Target, the transcriptional regulator MraZ from Spirochaetales: MLLTGEYIVRIDEKGRVSIPSKLRALLGVSQVVVTKGFDGECLAIFTPQFFDETVTNAIAGADGLQILSPTVRKFTRKFVSPSQNVDLDSNGRINIPPSLREHAQLELKQEIVLIGMGKYIELWNKEKYEALDSDESISDLAQELSRMNRS

Starting binder, a 93-residue minibinder: GEEEEEEEAEEEAEEELERLYRLARIFYEKVRGGEIAADLSEEDNDNLAKFFGYMAFVSVLLEDDVLDLEEYRDIISFARMARRALRRVLASQ

Predicted complex (target, then binder):
Amino acid sequence: MLLTGEYIVRIDEKGRVSIPSKLRALLGVSQVVVTKGFDGECLAIFTPQFFDETVTNAIAGADGLQILSPTVRKFTRKFVSPSQNVDLDSNGRINIPPSLREHAQLELKQEIVLIGMGKYIELWNKEKYEALDSDESISDLAQELSRMNRS
Amino acid sequence: GEEEEEEEAEEEAEEELERLYRLARIFYEKVRGGEIAADLSEEDNDNLAKFFGYMAFVSVLLEDDVLDLEEYRDIISFARMARRALRRVLASQ
């Protein structure tokens, strides 16, 4: 099943975020993996199984690179190493680790945006999300690459 | 020379990334429009995991301000693999 929808929720004073019940039902797990998002200013939330498959496929695609190559090491440092397994509590909340809160500029007691991205969830600072100049949901990565053509 | 090879690789990387993002846009538009089956097959899930894995590599490489020839070649390779994986998902729909 595909994860869809945009949800505004509040991070509480203990750093916890409620996963909306629709997303929680679709995830179907009691533990998630939280790491840095693909564009660097958000967080990504995966099921453990999909995260493992994503990392495994990324490393397998790098077959022509040694495990210690600069590229594989950079991928590991930027995507794999910051990831943390986080349990959903009985109320469906996850505690966002402080280092990941700092990365995404998430302040306690503020509103944040959760976005279903098909197979994973993005978590954004609300102001950062609203400041995105995008009429399209994929737009940030596409806009970054379009800027390469203007340089 | 080496500068000329880097310029050619940069241009090729831009072309491959543009093709990848056009296909990704089509995919997400279909997801949003309800045109992708809600219960993906095991093969489609595997191909999506490949797509996101390769995209994660591309994203990490693109964080650098200045890329060298080998990094451009890695981007080209991962972008092609990502596009192939996503095209297989779309073809099964």

The binder's second helix lay across a hydrophobic patch formed by target F38, F50, F75 and F79, bordered by target K74 and K78. Its first helix and the following loop met the target's C-terminal helix and N-terminus, while its third helix reached target G61 and T71. Every structure and binding effect described here came from computation, and none was measured.

## Mutant 1: Y21R, A38Q

Y21R with A38Q gave a predicted gain over the starting design. In the binder's first helix, Y21 had rested against target L141, A142 and L145; arginine kept L141 and reached E144, plausibly suiting a surface both greasy and acidic. In the loop, Q38 retained alanine's backbone hydrogen bond to target M1 and added a hydrogen bond to the backbone of target L2. The binder also shifted, and either substitution could have been responsible. Both were carried forward in the incumbent, the best design so far.

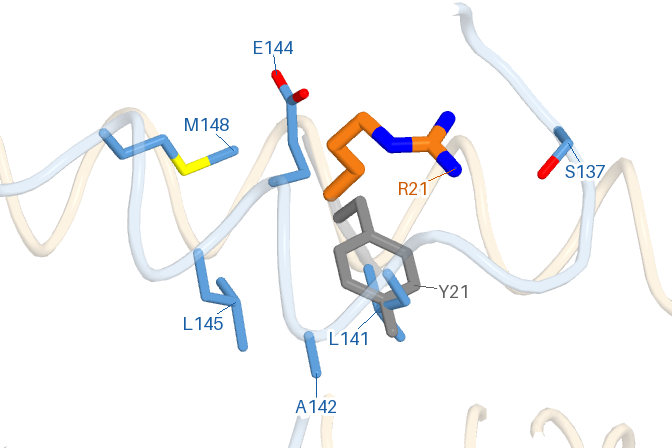
Y21R near target L141, A142, E144 and L145, with the old side chain gray, the new one orange and target residues blue. In every panel, a dashed line is a polar contact in that particular model; a bond that most other predictions lack is treated as absent in the text.

## Mutant 2: L20Y, E63W, D64L

Combining L20Y, E63W and D64L brought a large predicted loss. Binder L20 had touched target L141. At the end of the second helix, E63 had formed a salt bridge with target K78, and neighboring D64 with target K74 and K78. Hydrophobic replacements cannot pair with lysines that way, a likely cost, but the mutant could not be placed reliably enough to read its contacts.

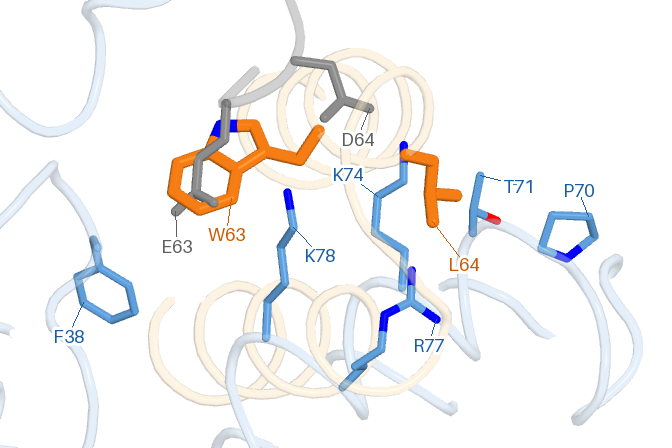
E63W and D64L, overlaid on the incumbent's pose, near target K74, R77 and K78.

## Mutant 3: K50R, V58A

K50R and V58A left predicted binding about where it was. Both sat in the second helix, where arginine lay against target N57 just as lysine had, and position 58 had no consistent partner before or after. The incumbent stayed.

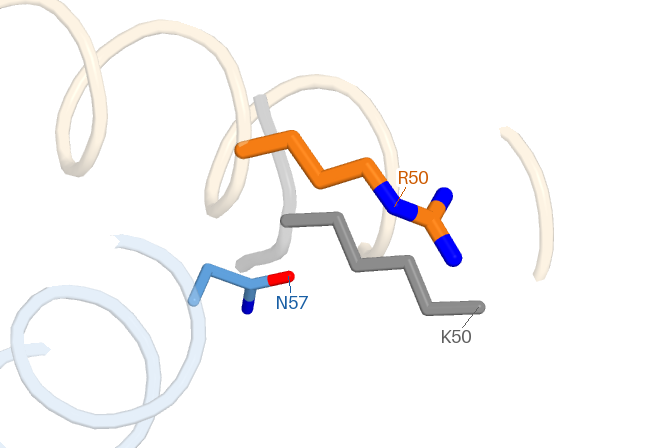
K50R beside target N57.

## Mutant 4: E63Y, D64N

A predicted loss followed E63Y and D64N. Binder Y63 still leaned on target K78, and N64 hydrogen-bonded to target K74, but the salt bridges were gone and the pose moved. Neutral polar groups seemed a poor exchange for negative charge beside these lysines.

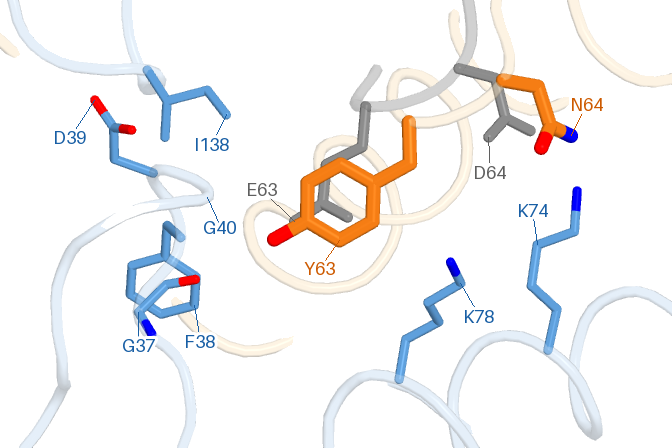
E63Y and D64N near target F38, K74 and K78.

## Mutant 5: Y28E, D74Y

With Y28E and D74Y, the prediction hardly changed. In the first helix, Y28 had hydrogen-bonded to the backbone of target M117 and touched L145, whereas glutamate only grazed M117. In the third helix, Y74 traded aspartate's hydrogen bond to target T71 for packing against target A62 and T71. Either both changes were tolerated or they offset each other; neither was kept.

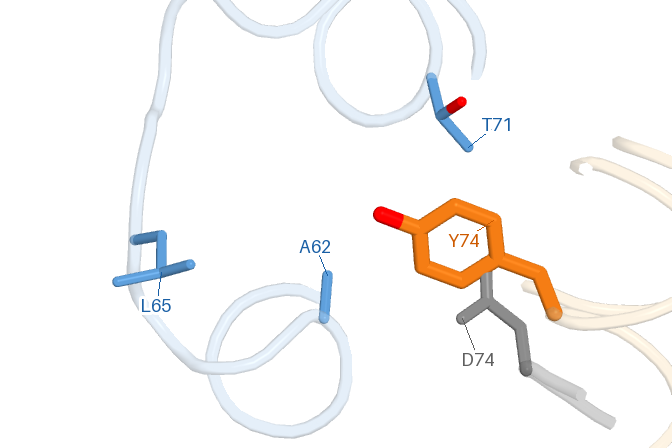
D74Y near target A62, L65 and T71.

## Mutant 6: E14Q, L48K, V60S

E14Q, L48K and V60S together produced a large predicted loss. Binder position 14, in the first helix, had been marginal to the interface. In the second helix, K48 still met target K119, now placing like charges together. V60 had nestled among target K74, F75 and K78, but serine reached only K78. Lost hydrophobic contact and charge repulsion were both plausible causes.

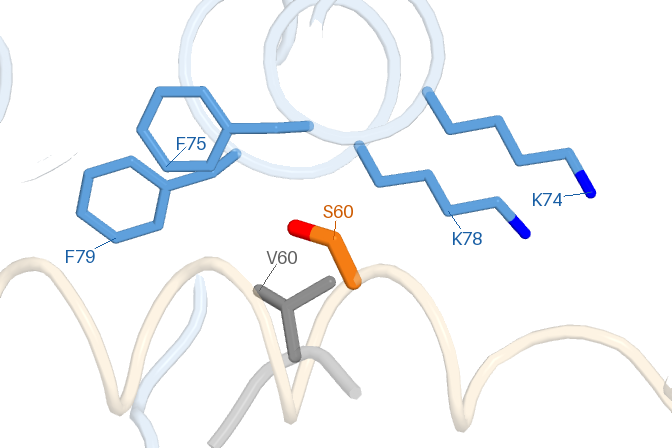
V60S near target K74, F75, K78 and F79.

## Mutant 7: R21E, D39E, A49V

The result of R21E, D39E and A49V was a predicted loss. Binder E21 gave up arginine's contacts with target L141 and E144, perhaps repelled by the latter. E39 in the loop settled against target M1, and V49 in the second helix extended from target F50 to E53 and N57. That added contact did not rescue the shifted complex.

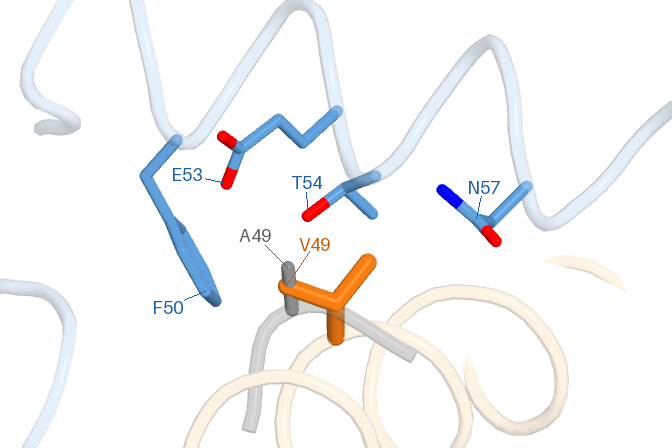
A49V near target F50, E53, T54 and N57.

## Mutant 8: R21K, Y28N

Pairing R21K with Y28N also led to a predicted loss. Binder K21 kept the charge but failed to hold target L141 and E144, while the shorter N28 no longer reached target M117 or L145. Positive charge at position 21 was therefore not enough in this combination, though the two effects could not be separated.

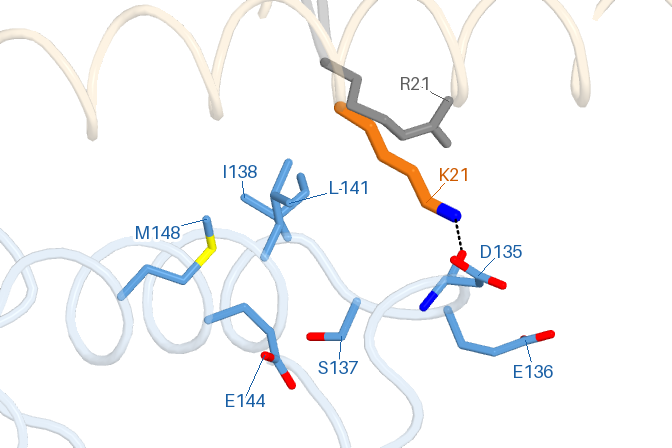
R21K near target E136, L141 and E144.

## Mutant 9: R21A, Y28N, E63K

R21A, Y28N and E63K registered a predicted loss. Binder A21 touched target I138 and S139 in place of L141 and E144, and N28 again had no lasting partner. K63 reversed the charge that had paired with target K78 and merely brushed the loop around target F38. Any of these could have contributed.

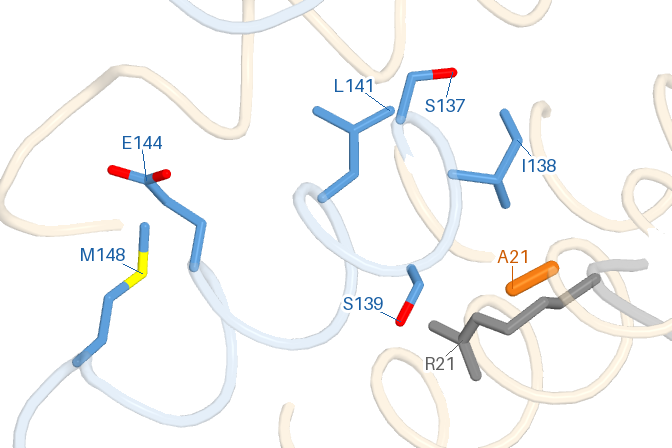
R21A near target I138, S139, L141 and E144.

## Mutant 10: V31P, D74S

No appreciable predicted change came from V31P and D74S. Proline, late in the binder's first helix, preserved valine's contact with target L2. Binder S74 lost the hydrogen bond to target T71, again suggesting that this bond was dispensable. The incumbent was unchanged.

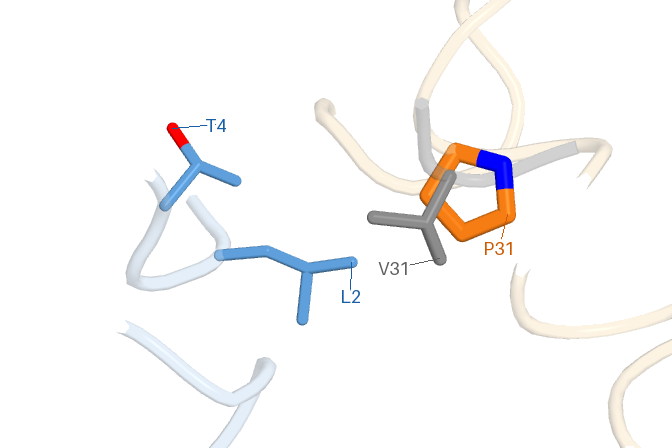
V31P beside target L2 and T4.

## Mutant 11: V31L, R32A, D68S

V31L, R32A and D68S delivered a predicted gain. The longer binder L31 kept target L2 and also reached T4. Next door, A32 surrendered arginine's hydrogen bonds to target S151, while loop position 68 stayed clear of the target. Better coverage of the target's N-terminus was a reasonable explanation, although leucine was not tested alone. All three substitutions entered the incumbent.

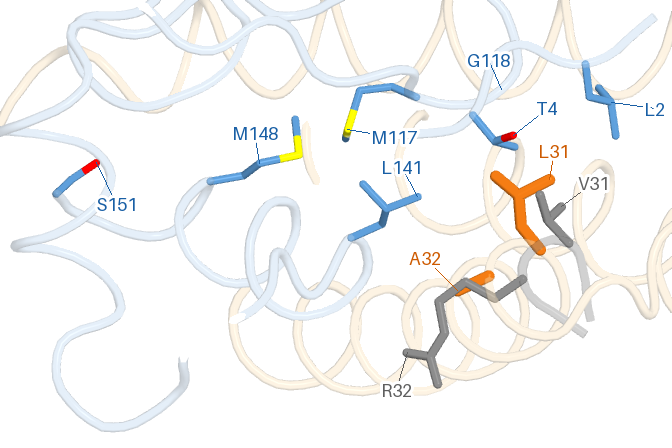
V31L and R32A near target L2, T4, M148 and S151.

## Mutant 12: Y28N, E71Q, M81Y

Y28N, E71Q and M81Y incurred a large predicted loss. Binder N28 once more let go of target M117 and L145. In the third helix, Q71 lost glutamate's salt bridge to target K74, and Y81 only skimmed target G61, where methionine had rested. Binder D64 also lost its bridge to target K78, so weaker pairing with the lysines may have compounded the missing tyrosine.

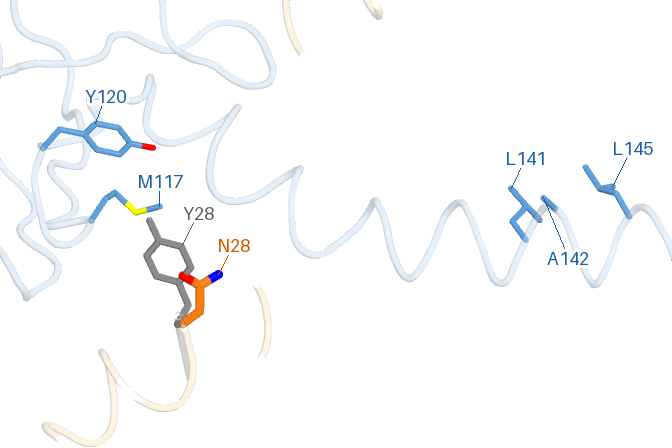
Y28N near target M117, Y120 and L145.

## Mutant 13: S59M, F78K

S59M plus F78K yielded a predicted gain. In the second helix, S59 had touched target F38; methionine spanned both F38 and L141, linking the hydrophobic patch to the C-terminal helix. In the third helix, F78 had lain against target G61 and A62, whereas lysine hydrogen-bonded to the backbone of target A58 and A60. Exposed carbonyls near a helix end often suit a positive donor. The pose adjusted, bringing binder V60 onto target F79 and away from K74. Both substitutions were carried forward, with the credit undivided.

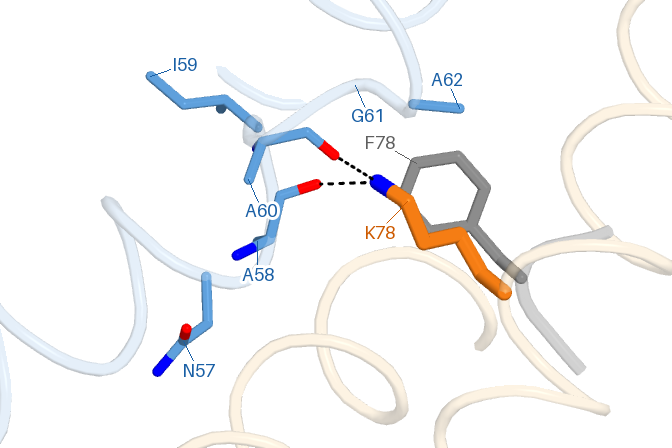
F78K near target A58, A60, G61 and A62.

## Mutant 14: Q38R, L48V, D64Y

For Q38R, L48V and D64Y, the outcome was a predicted loss. Binder R38 lay against target M1, abandoning glutamine's hydrogen bond to target L2, while V48 still touched target K119. Y64 stayed against target K74 and K78 and hydrogen-bonded to the K74 backbone, but could not form salt bridges. This fitted the earlier losses whenever binder D64 was replaced.

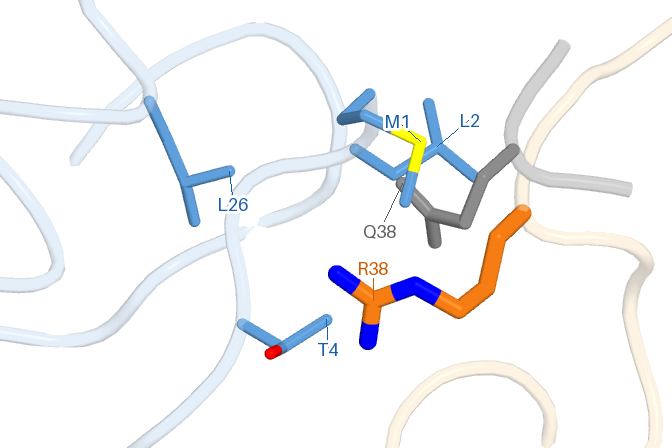
Q38R near target M1, L2 and T4.

## Mutant 15: N45W, V60W

Introducing N45W and V60W caused a large predicted loss. Early in the second helix, N45 had scarcely met target K119; tryptophan contacted both K119 and L2. Binder W60 kept valine's partners, target F75, K78 and F79, and added K36. The contacts alone did not explain the loss, though the extra bulk may have forced a poorer pose.

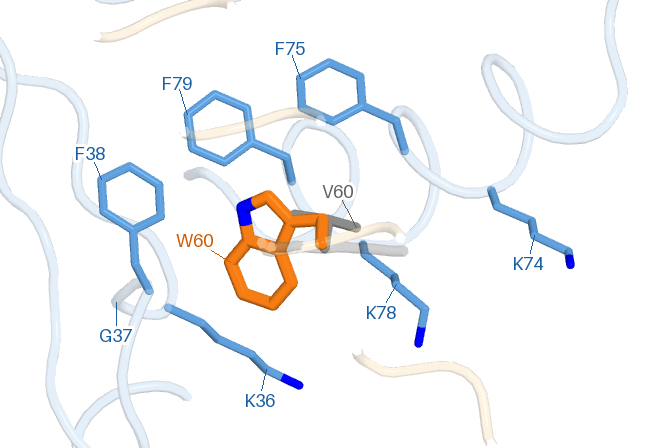
V60W near target K36, F75, K78 and F79.

## Mutant 16: E10I, Q38V, F52D

E10I, Q38V and F52D were roughly neutral in the prediction. Binder position 10 lost a faint contact with target M148, and V38 touched target L2 without hydrogen bonding. In the second helix, F52 had sat among target F50, K119 and Y120; aspartate kept only Y120. New salt bridges from binder R22 to target E136 and E144 in the shifted pose may have compensated. Nothing was kept.

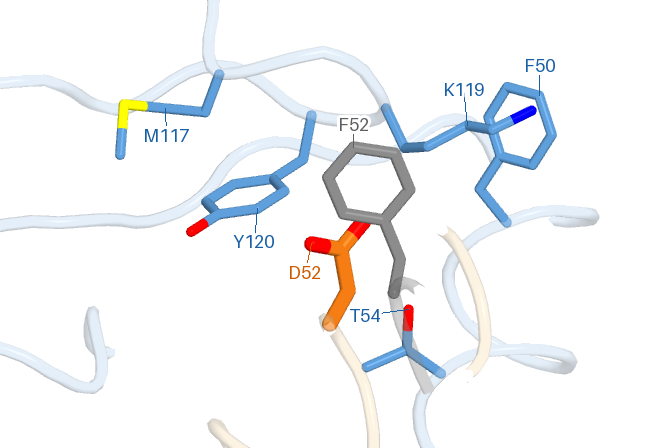
F52D near target F50, K119 and Y120.

## Mutant 17: E10L, L40M, A56W

Predicted binding held level with E10L, L40M and A56W. Binder L10 stayed off the target, and M40 in the loop touched target L2 as leucine had. In the second helix, A56 had faced target F38 and F75; tryptophan left F75 and spread over a pocket including target F38, F46, F79 and Y120. Binder E63 lost its bridge to target K78 while R25 gained one to target E144. With no net benefit, the incumbent stood.

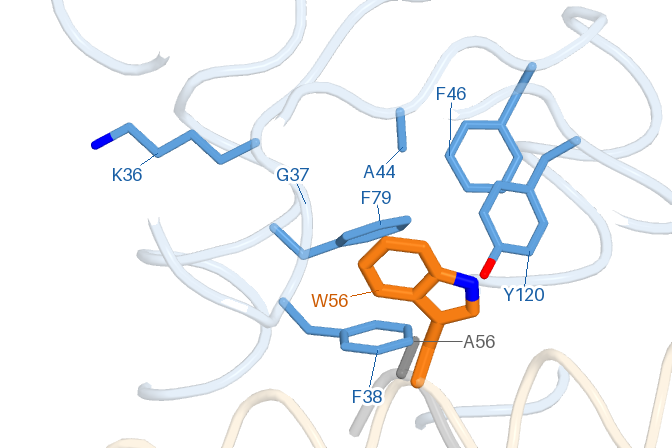
A56W near target F38, F46, F79 and Y120.

## Mutant 18: Q38E, K50Q, F57I

Q38E, K50Q and F57I resulted in a large predicted loss. Binder E38 lost its hold on target L2, while Q50 stayed against target N57. In the middle of the second helix, F57 had fitted among target A58, T71, V72 and F75, and isoleucine no longer reached V72. Since position 38 had tolerated losing its hydrogen bond in mutant 16, the missing ring was a plausible cause, though the new charge could also have hurt.

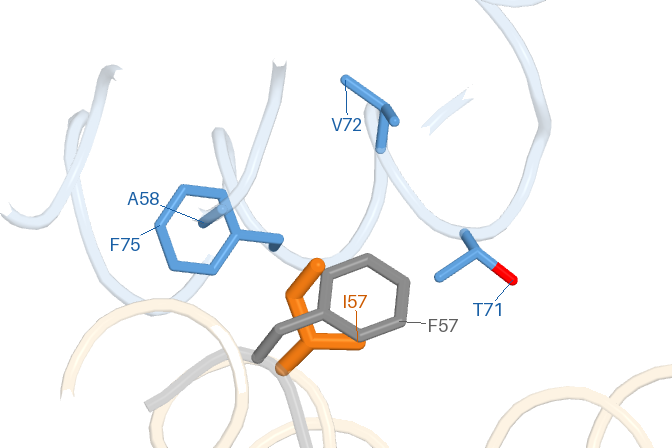
F57I near target A58, T71, V72 and F75.

## The resulting design

Mutant 13 was the overall best, a large predicted gain over the start with a confidently modelled interface. It carried Y21R, V31L, R32A, A38Q, S59M, D68S and F78K.

Final sequence: GEEEEEEEAEEEAEEELERLRRLARIFYEKLAGGEIAQDLSEEDNDNLAKFFGYMAFVMVLLEDDVLSLEEYRDIISKARMARRALRRVLASQ

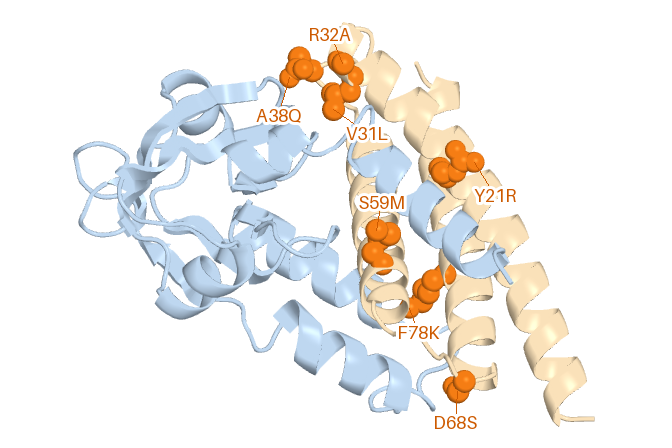
The whole final complex, with the target pale blue, the binder pale orange and side chains differing from the start as orange spheres.

## What the target wanted

With the caveat that substitutions were always tested in groups, the predictions favored a hydrophobic second helix: binder F57 against target V72 and F75, a compact V60 beside target F75 and F79, M59 spanning target F38 and L141, and L48 against target K119. Alongside it, they favored acidic residues facing target K74 and K78, most consistently binder D64, supported by E63 and E71.

At the edges, the favored choices were binder R21 and Y28 toward the target's C-terminal helix and M117, L31 and Q38 along its N-terminus, and binder K78 donating hydrogen bonds to the backbone of target A58 and A60. Binder positions 52, 56 and 74 accepted very different side chains in the combinations tried.

The predictions argued against stripping the acidic cluster, putting serine or tryptophan at binder position 60, replacing F57 with isoleucine, or placing asparagine at 28 or a charge at 38. Adding bulk simply to touch more of the target brought no dependable predicted gain.